Substitutions in a minibinder against a Phytophthora infestans RXLR effector

The target is an RXLR effector family protein, or possibly one domain of it, from the plant pathogen Phytophthora infestans. The site is a largely helical surface with an adjoining loop, mixing many basic side chains with some hydrophobic ones. All structures and binding outcomes here are computational predictions, and none comes from an assay.

Target sequence: MLQAFKTVYGERALASLLYEAKGKLDPKKTAETLKSELYAEWFERRISERNFFSGAFNIQRSQATAVDKRIRGEYVNVAFQKHKLKKEATTLGIAV

Starting binder sequence: DKKLAKKLMKALKKKKFKNAKEAYKFFLKVAKIVGKATKSDEIKSKVKMYKKQAKYLVKKSDNFSEIEDFLVARIEILLDLLEEESS

Modelled complex:
């Protein structure tokens, strides 16, 4: 494995890549950050909660796996919190 | 119960809600049935959470299409979870 990477990248480039990776946060935290950004993008694009599978995944609901259904469950929670924050911010702005 | 989840899903697919109040009443009925039928603390917690979310949205929104979209999605999520529990 290491030898294959050394052949492709050379030792300088490999050392730089490993150095940068050593300084990074937990890959699980990176995945959670990217997931949060994706859900936020779907919300800003007004992806329908009811028609989530066609809107976000371009599949029919009958094609959705258990994982697809769990992702929809996470999205609707994120979408609710963002909707609530927007509504509350508007109320505070009006009360000025 | 898998049979119960499938029956309620069929009922949902046949429904044409005329207004937000009708959709909200149906959601509350489904939430009550799912909450009583499930043995899962996760599903019971989601029922409680979705009921709070639905109450907030119905109080704060006057957009029927938005309310229907919100409520139908959560009914489907609860029924899918109940069916999965029974499998």
């Amino acid at each position: 494995m290491l030898q294959a990477f050394k052949t492709v990248y050379g030792e300088r480039a490999l050392a730089s890549l490993l150095y940068e990776a050593k300084g990074k946060l937990d890959p699980k935290k990176t995945a959670e950050t990217l997931k949060s950004e994706l859900y936020a993008e779907w919300f800003e694009r007004r992806i329908s909660e009811r028609n989530f599978f066609s809107g976000a995944f371009n599949i029919q609901r009958s094609q959705a796996t258990a994982v697809d259904k769990r992702i929809r469950g996470e999205y609707v929670n994120v979408a609710f919190q963002k909707h609530k924050l927007k509504k509350e911010a508007t109320t505070l702005g009006i009360a000025v | 119960d898998k049979k119960l989840a499938k029956k309620l899903m069929k009922a949902l697919k046949k429904k044409k809600f005329k207004n937000a109040k009708e959709a909200y009443k149906f959601f509350l009925k489904v939430a009550k049935i799912v909450g009583k039928a499930t043995k899962s603390d996760e599903i019971k917690s989601k029922v409680k959470m979705y009921k709070k979310q639905a109450k907030y949205l119905v109080k704060k929104s006057d957009n029927f299409s938005e309310i229907e979209d919100f409520l139908v999605a959560r009914i489907e999520i609860l029924l899918d979870l109940l069916e999965e529990e029974s499998s």

The 87-residue binder faces the target mainly with its third and fourth helices. Each design is built on, and compared with, the incumbent, the best design so far.

The Glu68Tyr variant's predicted binding parallels that of the starting design. Glu68, on the fourth helix, forms a salt bridge with Arg50 in the target's loop. Tyrosine packs against that arginine instead, while binder Asp69 takes up a salt bridge with it, which may compensate. Glu68 is retained.

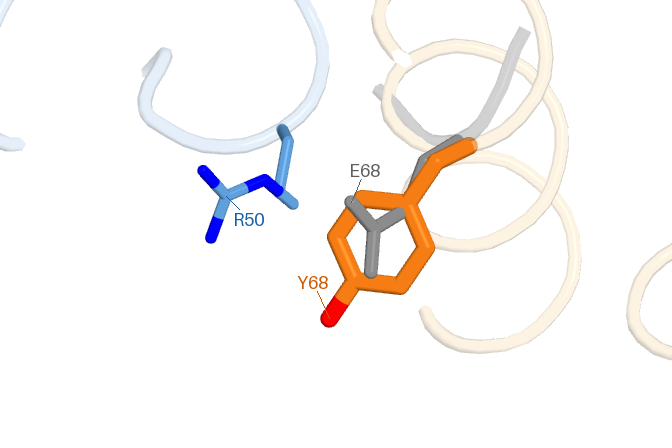
Glu68Tyr beside target Arg50, with the old side chain gray, the new one orange and target residues blue. These views use one predicted model apiece and draw its polar contacts as dashes; only those that persist from model to model count as bonds in the text.

With Glu42Asp and Ile77Met on the binder, predicted binding is sharply down. On the third helix, the shorter Asp42 loses the glutamate's salt bridge with target Arg70. On the fourth, Ile77 packs against target Arg72 and Val76, whereas methionine lies against Gly73. Binder Arg74 also loses its hydrogen bond to the backbone of target Val76. Either substitution could be responsible, and neither is kept.

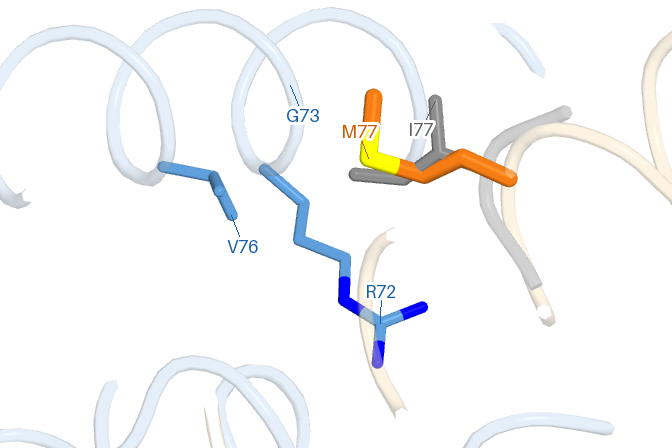
Ile77Met with target Arg72, Gly73 and Val76.

The Met49Lys and Ile77Arg changes together hurt predicted binding severely. Third-helix Met49 rests on target Asn77 in the incumbent, but this variant cannot be placed reliably on the target. Putting positive charges in place of hydrophobic side chains plausibly suits a basic surface poorly, although the effects cannot be separated. Both are discarded.

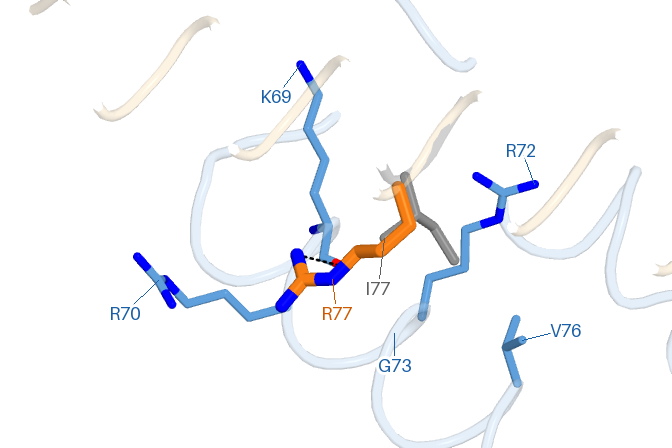
Ile77Arg near target Lys69, Arg70, Arg72, Gly73 and Val76.

The Tyr56Met variant underperforms the incumbent in predicted binding. Tyr56, on the third helix, covers target Phe80 and Lys84, while methionine reaches only Phe80. The backbone hydrogen bond between binder Lys60 and target Lys87 also disappears. The broad ring seems better able to span this patch, and Tyr56 stays.

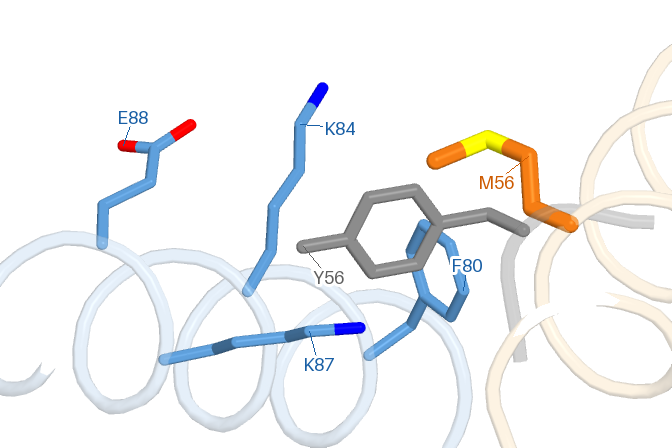
Tyr56Met among target Phe80, Lys84, Lys87 and Glu88.

With Glu84Trp on the binder, computed binding is down. Near the end of the fourth helix, a salt bridge with target Arg70 gives way to packing against target Ala66. The hydrophobic contact apparently does not repay the lost charge pairing, so the glutamate remains.

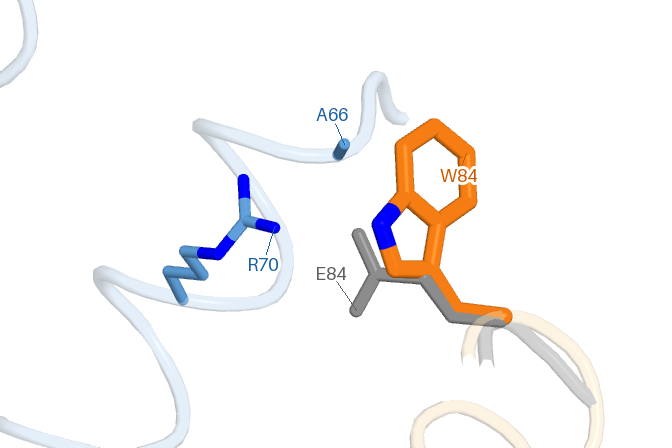
Glu84Trp with target Ala66 and Arg70.

The Asp69Arg change greatly hurts predicted binding. Asp69, on the fourth helix, nestles against the target's loop, hydrogen bonding to Ser48 and to the backbone of Glu49 and Arg50. With arginine, no dependable binding arrangement emerges. Although the aspartate lies near the like charge of target Glu49, its small carboxylate probably accepts hydrogen bonds that a long, positive donor cannot. Asp69 is kept.

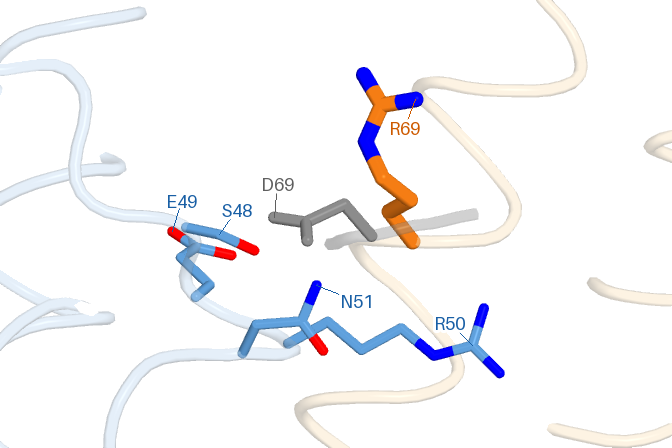
Asp69Arg at the target loop of Ser48, Glu49, Arg50 and Asn51.

The variant with Gln53Phe and Lys60Glu, both on the third helix, falls below the incumbent in modelled binding. Phe53 packs against target Phe80, as the glutamine does. Glu60 exchanges a backbone hydrogen bond with target Lys87 for packing and a salt bridge with it. These seemingly favorable contacts do not explain the decline, and the pair is dropped.

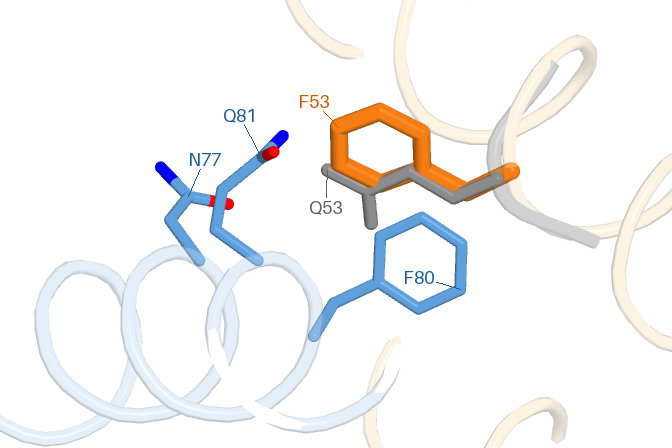
Gln53Phe beside target Asn77, Phe80 and Gln81.

With Lys60Glu and Phe70His on the binder, predicted binding is up. Glu60 preserves the backbone hydrogen bond with target Lys87 and removes a positive charge near it. On the fourth helix, His70 leaves target Phe80, where the phenylalanine sits, and lies against Glu49 and His83, polar partners that may suit an imidazole. Binder Leu57 now touches Phe80, while binder Arg74 stops packing against target Val76. Neither substitution is tested alone, so the gain belongs to the pair, which becomes the incumbent.

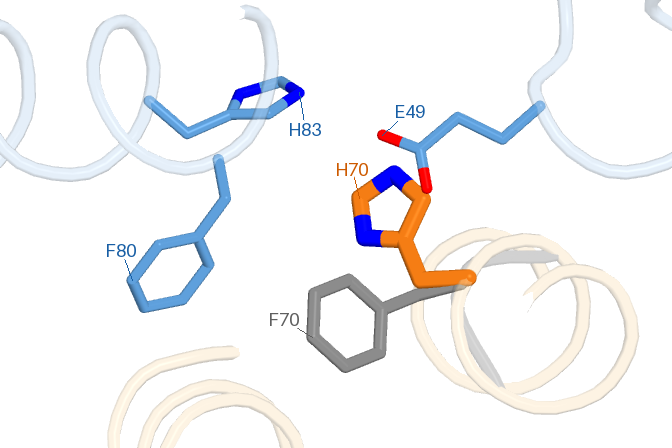
Phe70His among target Glu49, Phe80 and His83.

The Leu57Tyr change helps predicted binding. Leu57, on the third helix, touches only target Phe80 in the incumbent, whereas tyrosine packs against both Phe80 and His83. Binder Tyr50 and Arg74 also settle against target Val76. A flat aromatic ring likely complements the neighboring target rings better than a branched aliphatic chain does. This design is the new incumbent.

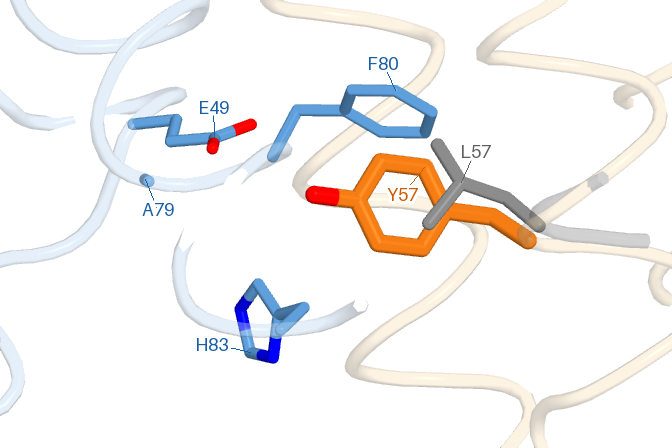
Leu57Tyr with target Glu49, Ala79, Phe80 and His83.

The Tyr57Trp variant's predicted binding falls short of the incumbent's. Tryptophan contacts the same target rings, Phe80 and His83, and binder Tyr56 gains a hydrogen bond to His83, but binder Arg74 no longer packs against target Val76. The bulkier indole may disturb the surrounding fit, though the contacts give little explanation. Tyr57 stays.

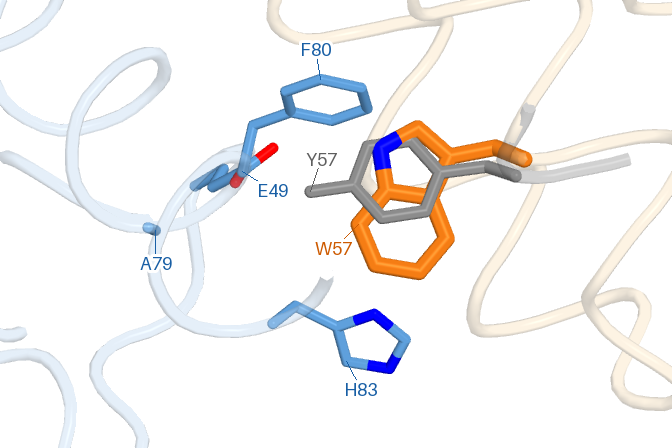
Tyr57Trp with target Glu49, Ala79, Phe80 and His83.

With Gln53Glu and Asp80Ser on the binder, computed binding is far lower. In the incumbent, Gln53 hydrogen bonds to target Asn77 and packs against Phe80, and glutamate keeps only the packing. Fourth-helix Asp80 forms salt bridges with target Arg61 and Lys69, which serine merely grazes. Despite new contacts with target His83 and Glu49, binder Glu42, Met49 and Tyr50 lose their hold on target Arg70, Asn77 and Val76, respectively. Each substitution removes polar interactions, so either may contribute, and neither is adopted.

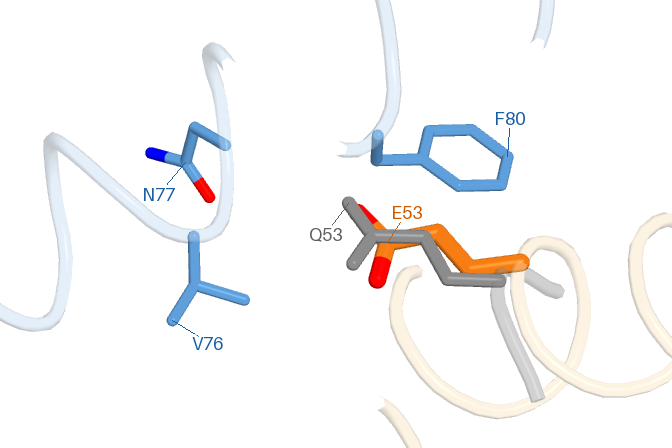
Gln53Glu beside target Val76, Asn77 and Phe80.

The Tyr57Ser and Glu68Trp changes together hurt predicted binding. Serine makes no lasting contact where tyrosine covers target Phe80 and His83, and Trp68 only brushes target Arg50, giving up the salt bridge. Binder His70 shifts from target Glu49 to Phe80, and binder Tyr50 leaves target Val76. The result is consistent with a preference for a ring at position 57 but does not isolate it. The incumbent stands.

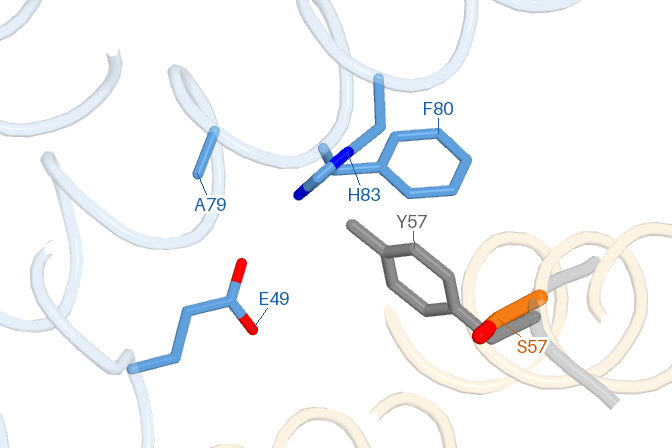
Tyr57Ser near target Glu49, Ala79, Phe80 and His83.

The Ala73Leu variant is predicted to bind far more weakly than the incumbent. Ala73, on the fourth helix, sits against target Glu49, and leucine extends to Arg50 and Val76 as well. However, binder Tyr50 loses target Val76, binder Tyr57 loses target His83, and the salt bridge to target Arg50 passes from binder Glu68 to Asp69. A new salt bridge from binder Asp80 to target Arg72 evidently does not compensate. Leucine probably crowds a close-fitting spot, and alanine is retained.

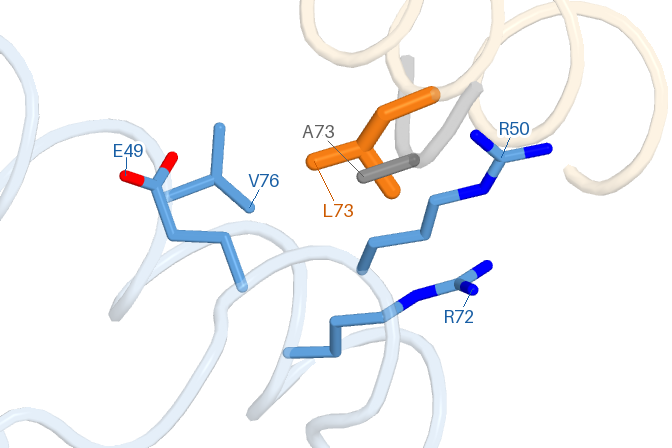
Ala73Leu among target Glu49, Arg50, Arg72 and Val76.

With Gln53Asn on the binder, modelled binding is down. Asparagine still touches target Phe80 but loses the hydrogen bond to Asn77, presumably because its amide has a shorter reach. Binder Met49 and Tyr50 lose their packing on the target, and binder His70 gives up a hydrogen bond to target Glu49 while gaining contact with Phe80. Gln53 remains.

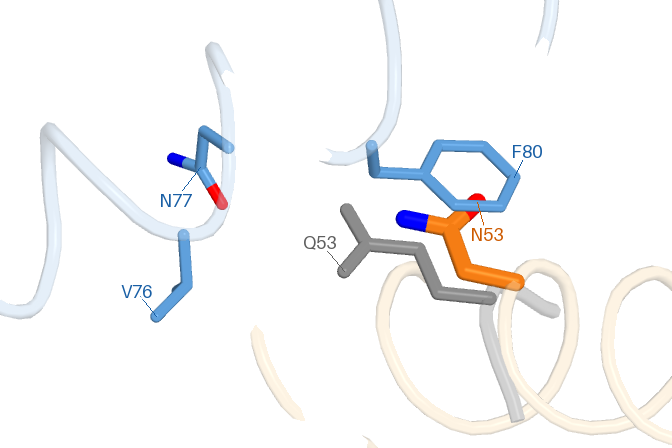
Gln53Asn beside target Val76, Asn77 and Phe80.

The Tyr50Phe change is about neutral for predicted binding. Either ring packs from the third helix against target Val76, and binder Ile77 adds a contact with target Gly73. The hydroxyl appears dispensable, but removing it brings no clear gain, so Tyr50 is kept.

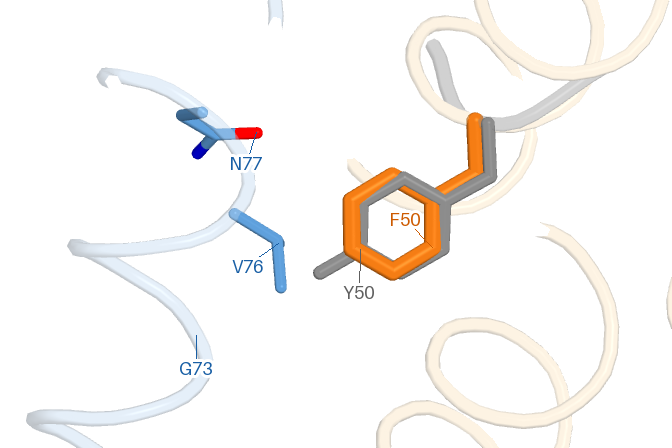
Tyr50Phe with target Gly73, Val76 and Asn77.

The Met9Phe variant's predicted binding roughly matches the incumbent's. Both side chains lie against target Arg61 from the binder's first helix, which suggests that either hydrophobic shape serves. Met9 stays.

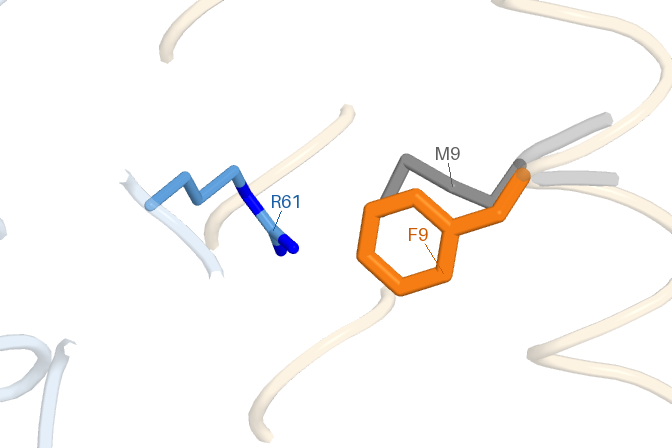
Met9Phe beside target Arg61.

The best design overall carries Leu57Tyr, Lys60Glu and Phe70His, and its predicted binding is far better than that of the starting design. In its confidently modelled interface, Glu60 also forms a salt bridge with target Lys87, and His70 hydrogen bonds to target Glu49.

Final binder sequence: DKKLAKKLMKALKKKKFKNAKEAYKFFLKVAKIVGKATKSDEIKSKVKMYKKQAKYYVKESDNFSEIEDHLVARIEILLDLLEEESS

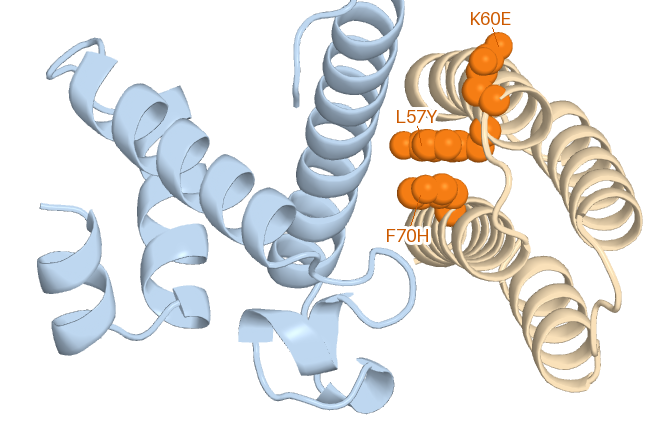
The final complex, with the target pale blue, the binder pale orange and the side chains that differ from the start as orange spheres.

The predictions favor a binder that combines aromatic packing with acidic partners for the target's basic residues. Tyrosines at binder positions 56 and 57 cover target Phe80, His83 and Lys84, and Gln53 has the length and amide to reach target Asn77. Asp69 fits the target's loop, with a small Ala73 alongside, and Glu84 pairs with target Arg70. Glu60 and His70 are supported as a pair. Glu42, Met49, Ile77 and Asp80 look worth keeping, although each is altered only alongside another residue. Binder Arg74 and Glu76 supply further salt bridges, to target Glu49 and to target Arg61 and Arg72, but are untested.

The predictions tolerate phenylalanine at binder positions 9 and 50 and tyrosine at 68. They disfavor methionine at 56, tryptophan at 57 or 84 and a shortened amide at 53. Most strongly among single substitutions, they argue against arginine at 69 and the added bulk of leucine at 73.